The starting design is a 123-residue nanobody modelled against a DUF4252 domain-containing protein from Alistipes. Nothing here has been measured: structures and binding effects alike are computational predictions.

Target: MKRIVLLLLASLPMLVQAQNVSWKFFDRYTKAEGFTSVQLERKMMRMMSRQAAEKGDEGLAGLLDGIQYIRIVALDKGDGGQFVADAEALATAPDNRFHLVMSETEGGQTTKFYLREAEFYYYSELLMLTYGTKETVAVNIYGQFDLKQVARLSSIRPQR

Starting nanobody: QVQLVESGGGLVQAGGSLRLSCAASGFTFSGYTVGWYRQAPGKEREFVAAINNLVGLTYYADSVKGRFTISRDNAKNTVYLQMNSLKPEDTAVYYCAVAGLFYFRSESRYKYWGQGTQVTVSS

Residues are numbered sequentially along each chain, without an antibody numbering scheme. The nanobody's CDR3 loop lies across the target's strands, meeting hydrophobic side chains and the acidic Glu104, Glu106 and Glu135. CDR2 reaches both strand and helix residues, while CDR1 sits by the target's C-terminal loop. Each mutant makes one substitution in the running best, initially this design.

## Mutant 1: G100F

Gly100 in CDR3 only grazes target Leu153 and Ile156. Is G100F a stronger or weaker binder than the running best?

Result: Much weaker, by prediction. Phe100 packs against target Leu153 and Ser154, but nanobody Leu57 loses target Val38, and nanobody Ser106 loses its backbone hydrogen bond to target Glu135. The ring may be too bulky, or the loop may need glycine's flexibility.

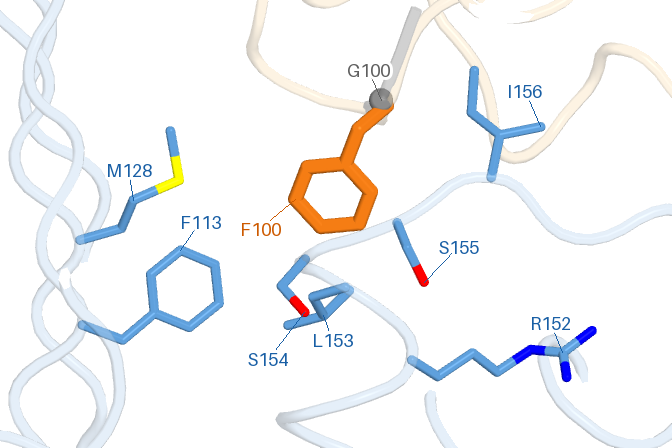
G100F beside target Leu153, Ser154 and Ile156, with the old side chain gray, the new one orange and target residues blue. Here and below, any dashes link polar atoms that lie close in one sampled model; only those that persist from model to model count as bonds in the text.

## Mutant 2: F104Y

Phe104 in CDR3 hydrogen-bonds through its backbone to target Glu135. Does F104Y favour or disfavour complex formation?

Result: The prediction disfavours it. Tyr104 keeps that bond, adds one to the backbone of target Leu75, and packs on target Ala74, Glu135 and Val137. Nanobody Arg105 stops packing on Glu135, but the contacts do not clearly explain the decline.

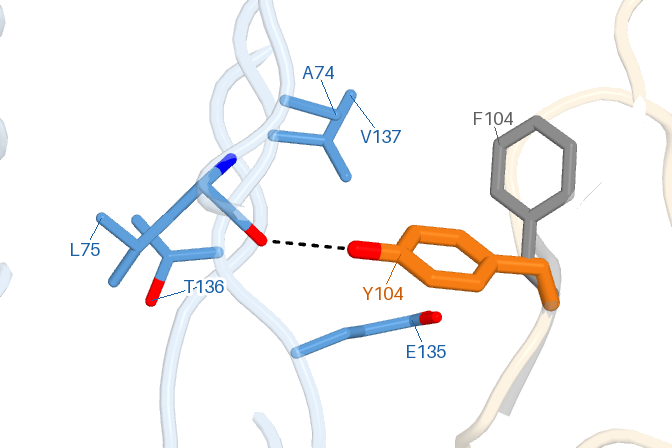
F104Y with target Ala74, Leu75, Glu135 and Val137.

## Mutant 3: Y32L

Tyr32 in CDR1 packs on target Ile156 and hydrogen-bonds to the backbone of target Arg157. What does Y32L do to binding?

Result: It impairs predicted binding. Leu32 still meets Ile156, but its side chain cannot hydrogen-bond, and nanobody Tyr103 loses target Met128. Hydrophobic contact alone seems a poor substitute for a polar link here.

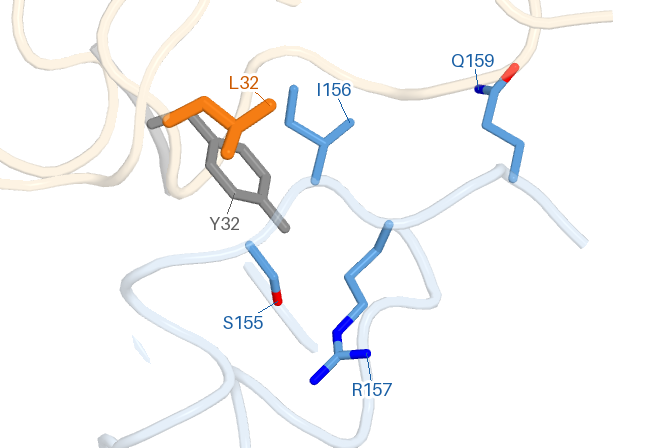
Y32L near target Ile156 and Arg157.

## Mutant 4: L54P

Leu54 in CDR2 rests against the target's helical Met48 and Leu64. Does L54P bind less well than the running best?

Result: Yes, it is predicted to bind far less well, and its position on the target becomes uncertain. Proline has less reach and restricts the backbone, so it may both lose the helix contacts and distort CDR2.

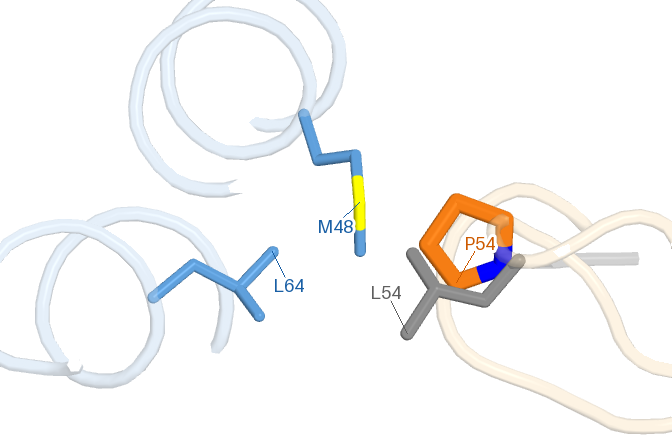
L54P with target Met48 and Leu64.

## Mutant 5: V98W

Val98, at the base of CDR3, packs against target Ile156. Does V98W make a stronger binder or a weaker one?

Result: A much weaker one in the model. Trp98 hardly reaches Ile156. Despite gains elsewhere in CDR3, nanobody Tyr32 loses its bond to target Arg157 and nanobody Tyr103 loses target Met128. The large indole probably displaces its neighbours.

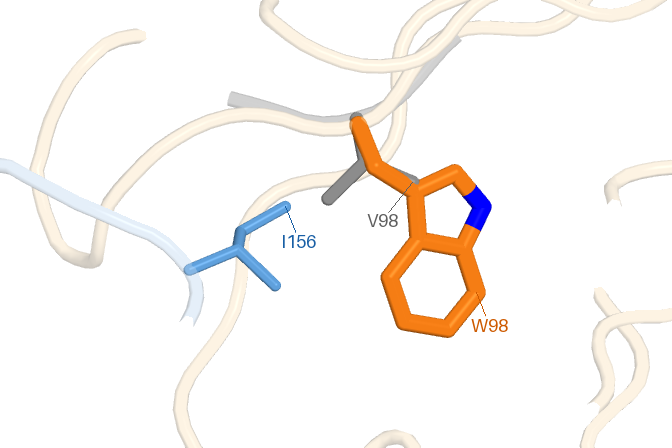
V98W beside target Ile156.

## Mutant 6: S106A

Ser106 in CDR3 hydrogen-bonds to target Gln109 and Glu135, also reaching the latter through its backbone. Is complex formation favoured or disfavoured by S106A?

Result: Favoured, by prediction, and S106A is carried forward. Ala106 packs on both former partners. Nanobody Arg105 gains a salt bridge with Glu135, and nanobody Arg109 a hydrogen bond to the Gln109 backbone. Removing the hydroxyl may free the glutamate to pair with a charged partner.

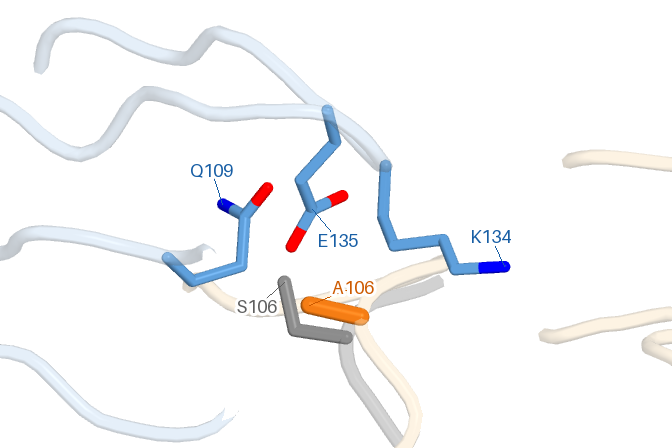
S106A with target Gln109 and Glu135.

## Mutant 7: R105N

Arg105 in CDR3 packs and forms a salt bridge with target Glu135, bonds to it through its backbone, and hydrogen-bonds to the backbones of target Leu75 and Asp76. How does R105N affect binding?

Result: It severely impairs computed binding. Asn105 packs on target Lys134 but keeps only the backbone bond to Glu135. Nanobody Asp62 also loses its salt bridge with target Lys77. Asparagine apparently lacks the length and charge this site calls for.

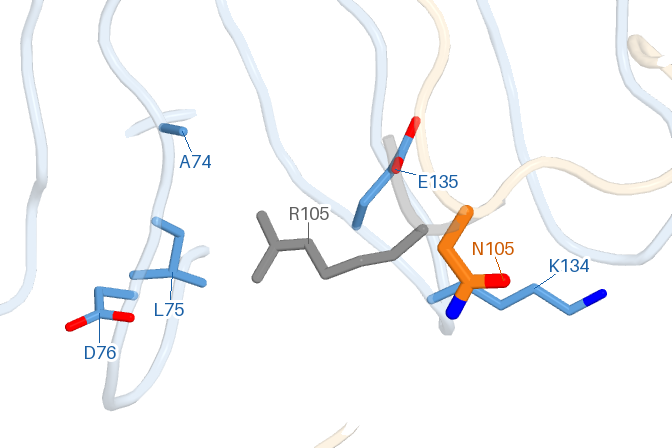
R105N among target Leu75, Asp76, Lys134 and Glu135.

## Mutant 8: Y103H

Tyr103 in CDR3 packs on target Thr111, Met128 and Thr130, and hydrogen-bonds to Thr111 and the target's Ser154 backbone. Does Y103H bind less well than the running best?

Result: Yes, less well in the model. His103 packs only on Thr111 and hydrogen-bonds to target Glu135, which loses its salt bridge with nanobody Arg105. The smaller, more polar ring probably covers the strands poorly and may compete for the glutamate.

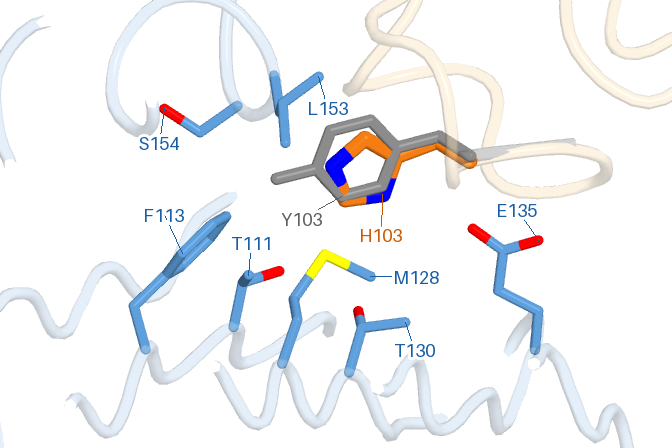
Y103H with target Thr111, Met128, Thr130, Glu135 and Ser154.

## Mutant 9: Y32D

In the running best, Tyr32 of CDR1 packs on target Ile156 and hydrogen-bonds to target Arg152. Is Y32D a stronger or weaker binder?

Result: Stronger, by prediction, so Y32D joins S106A in the running best. Asp32 forms a salt bridge with target Arg157. Nanobody Ser30 gains packing and a hydrogen bond with target Asp57, though nanobody Asn74 loses a backbone bond to target Lys55. Given the leucine result, a polar partner for this basic region seems to matter more than covering Ile156.

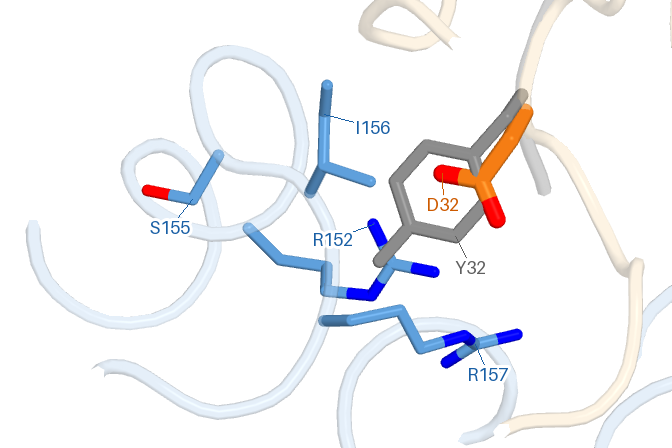
Y32D near target Arg152, Ile156 and Arg157.

## Mutant 10: F27D

Phe27 in CDR1 just brushes target Arg157. Does F27D favour or disfavour the complex?

Result: The model disfavours it. Asp27 packs and forms a salt bridge with Arg157, but packing is lost between nanobody Ser30 and target Asp57, and between nanobody Asn74 and target Lys55. Phenylalanine here often supports the CDR1 fold, which may be worth more than another charge pair.

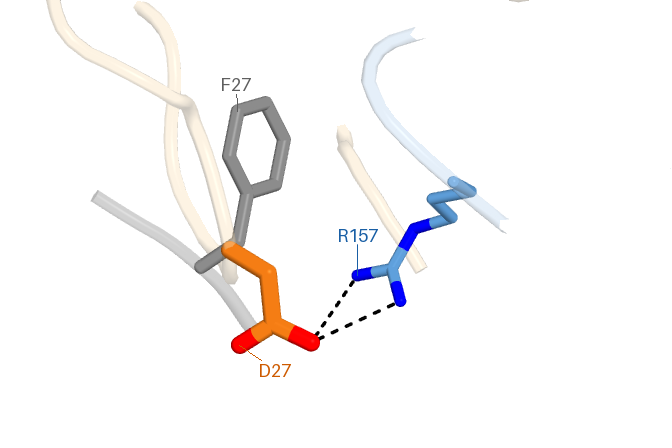
F27D beside target Arg157.

## Mutant 11: F102S

Phe102 in CDR3 sits among target Ile70, Ile72, Met128, Val139, Ile141 and Leu153. What does F102S do to binding?

Result: It sharply impairs predicted binding, and no reliable bound arrangement emerges. A small, polar serine would leave this hydrophobic pocket largely empty, suggesting that the ring is an anchor.

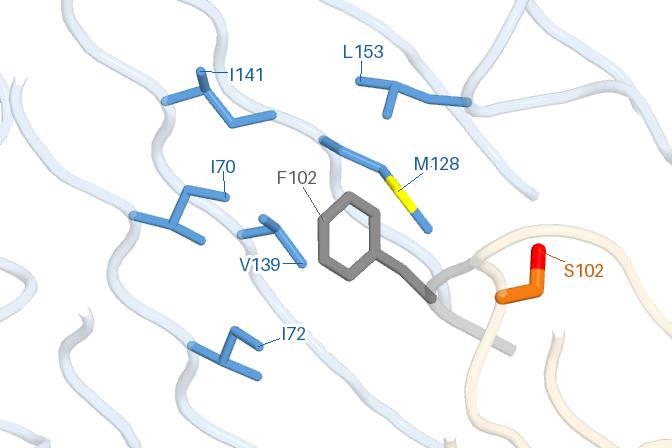
F102S laid onto the earlier design's pose, among target Ile70, Ile72, Met128, Val139, Ile141 and Leu153.

## Mutant 12: S108V

Ser108 in CDR3 packs on target Glu106 and hydrogen-bonds to its backbone. Does S108V bind less well than the running best?

Result: Yes, far less well by prediction. Val108 lacks the hydroxyl and packs on target Gln109 instead. More distant links also go, from nanobody Ser30 to target Asp57 and from nanobody Asp62 to target Lys77. The branched side chain may shift how the whole nanobody sits.

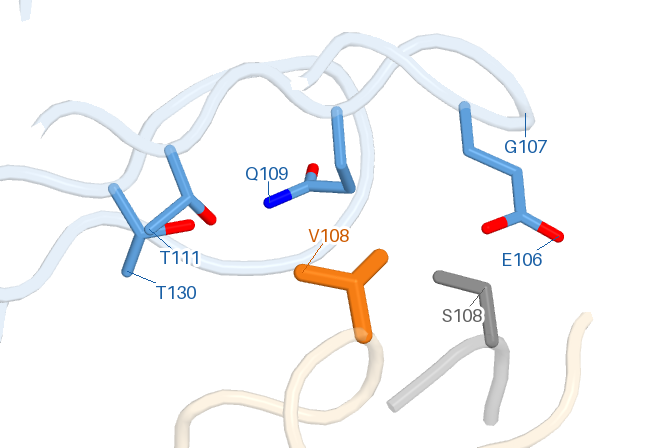
S108V with target Glu106 and Gln109.

## Mutant 13: S30G

Ser30 in CDR1 packs against target Asp57 and hydrogen-bonds to it. Is S30G a stronger binder or a weaker one?

Result: Weaker in the model. Gly30 makes no consistent contact with the target, so the lost link to Asp57 is the likely cost.

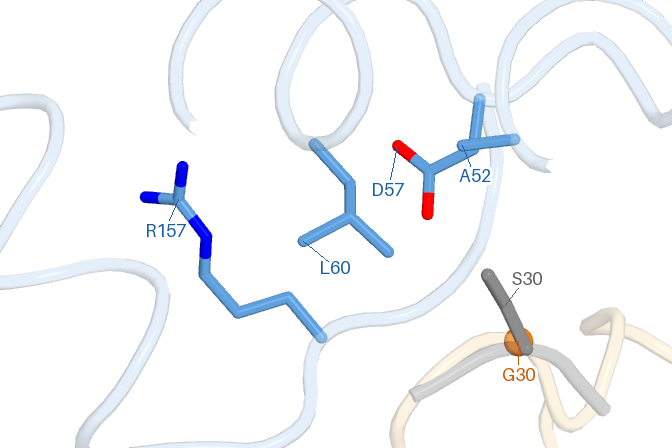
S30G near target Asp57.

## Mutant 14: K111R

Lys111 in CDR3 forms a salt bridge with target Glu106 and packs on target Ile156. Is complex formation favoured or disfavoured by K111R?

Result: Strongly disfavoured, by prediction. Arg111 loses the salt bridge and only skims target Glu104 and Ile156. Nanobody Val55 and Phe104 also lose packing on target Ile72 and Glu135, respectively. The charge is unchanged, so arginine's broader tip probably fits poorly.

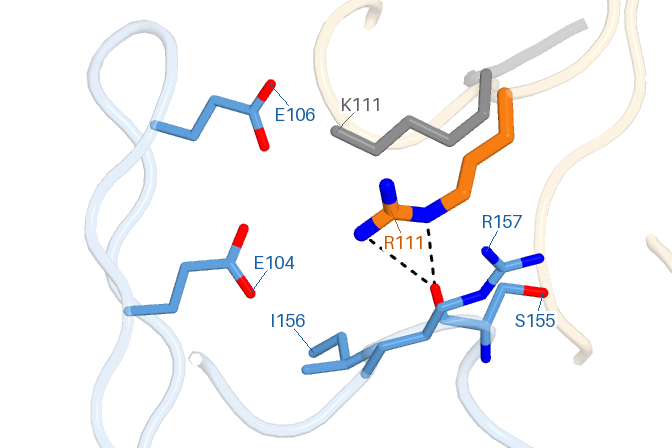
K111R with target Glu104, Glu106 and Ile156.

## Mutant 15: Y103R

Tyr103 in CDR3 now packs on target Thr111 and Met128. How does Y103R affect binding?

Result: It greatly impairs predicted binding, and the model cannot place the nanobody with confidence. Together with histidine, this suggests that the site prefers a large, uncharged ring despite the glutamates nearby.

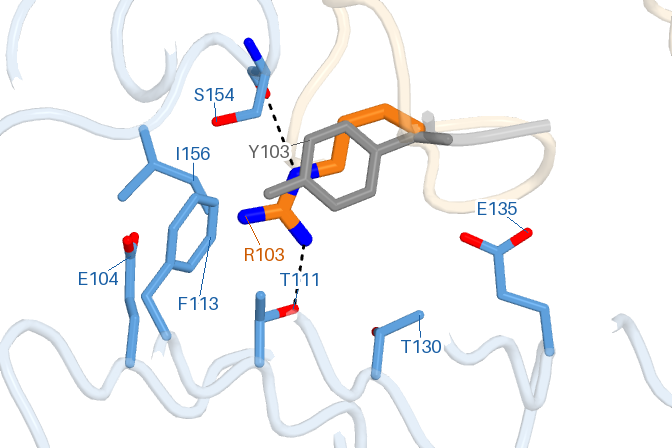
Y103R near target Glu104, Thr111, Thr130 and Glu135.

## The final design

The best design carries S106A and Y32D. It is predicted to bind far better than the start, with a confidently modelled interface.

Final nanobody: QVQLVESGGGLVQAGGSLRLSCAASGFTFSGDTVGWYRQAPGKEREFVAAINNLVGLTYYADSVKGRFTISRDNAKNTVYLQMNSLKPEDTAVYYCAVAGLFYFRAESRYKYWGQGTQVTVSS

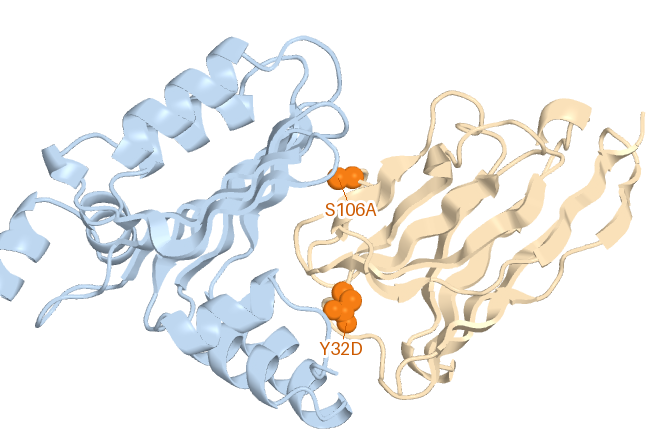
The final complex, with the target pale blue, the nanobody pale orange and the side chains changed from the start as orange spheres.

## What this target wants

The predictions favour a hydrophobic centre, with nanobody Phe102 filling the pocket, Tyr103 covering target Thr111 and Met128, and Leu54 against the target's helical Met48.

Around that centre, they favour well-placed charges: nanobody Arg105 with target Glu135, Lys111 with target Glu106, and Asp32 with target Arg157. Nanobody Arg109 also pairs with target Glu104 and Glu106, though it is never varied. Small side chains suit the remaining sites, with serines at nanobody positions 30 and 108 for hydrogen bonds and alanine at 106 for packing.

The predictions argue against large rings at nanobody positions 98 and 100, proline at 54, and small polar or charged replacements for the central aromatics. Even an added salt bridge, as in F27D, or a conservative swap, as in F104Y and K111R, can lower predicted binding when surrounding contacts change.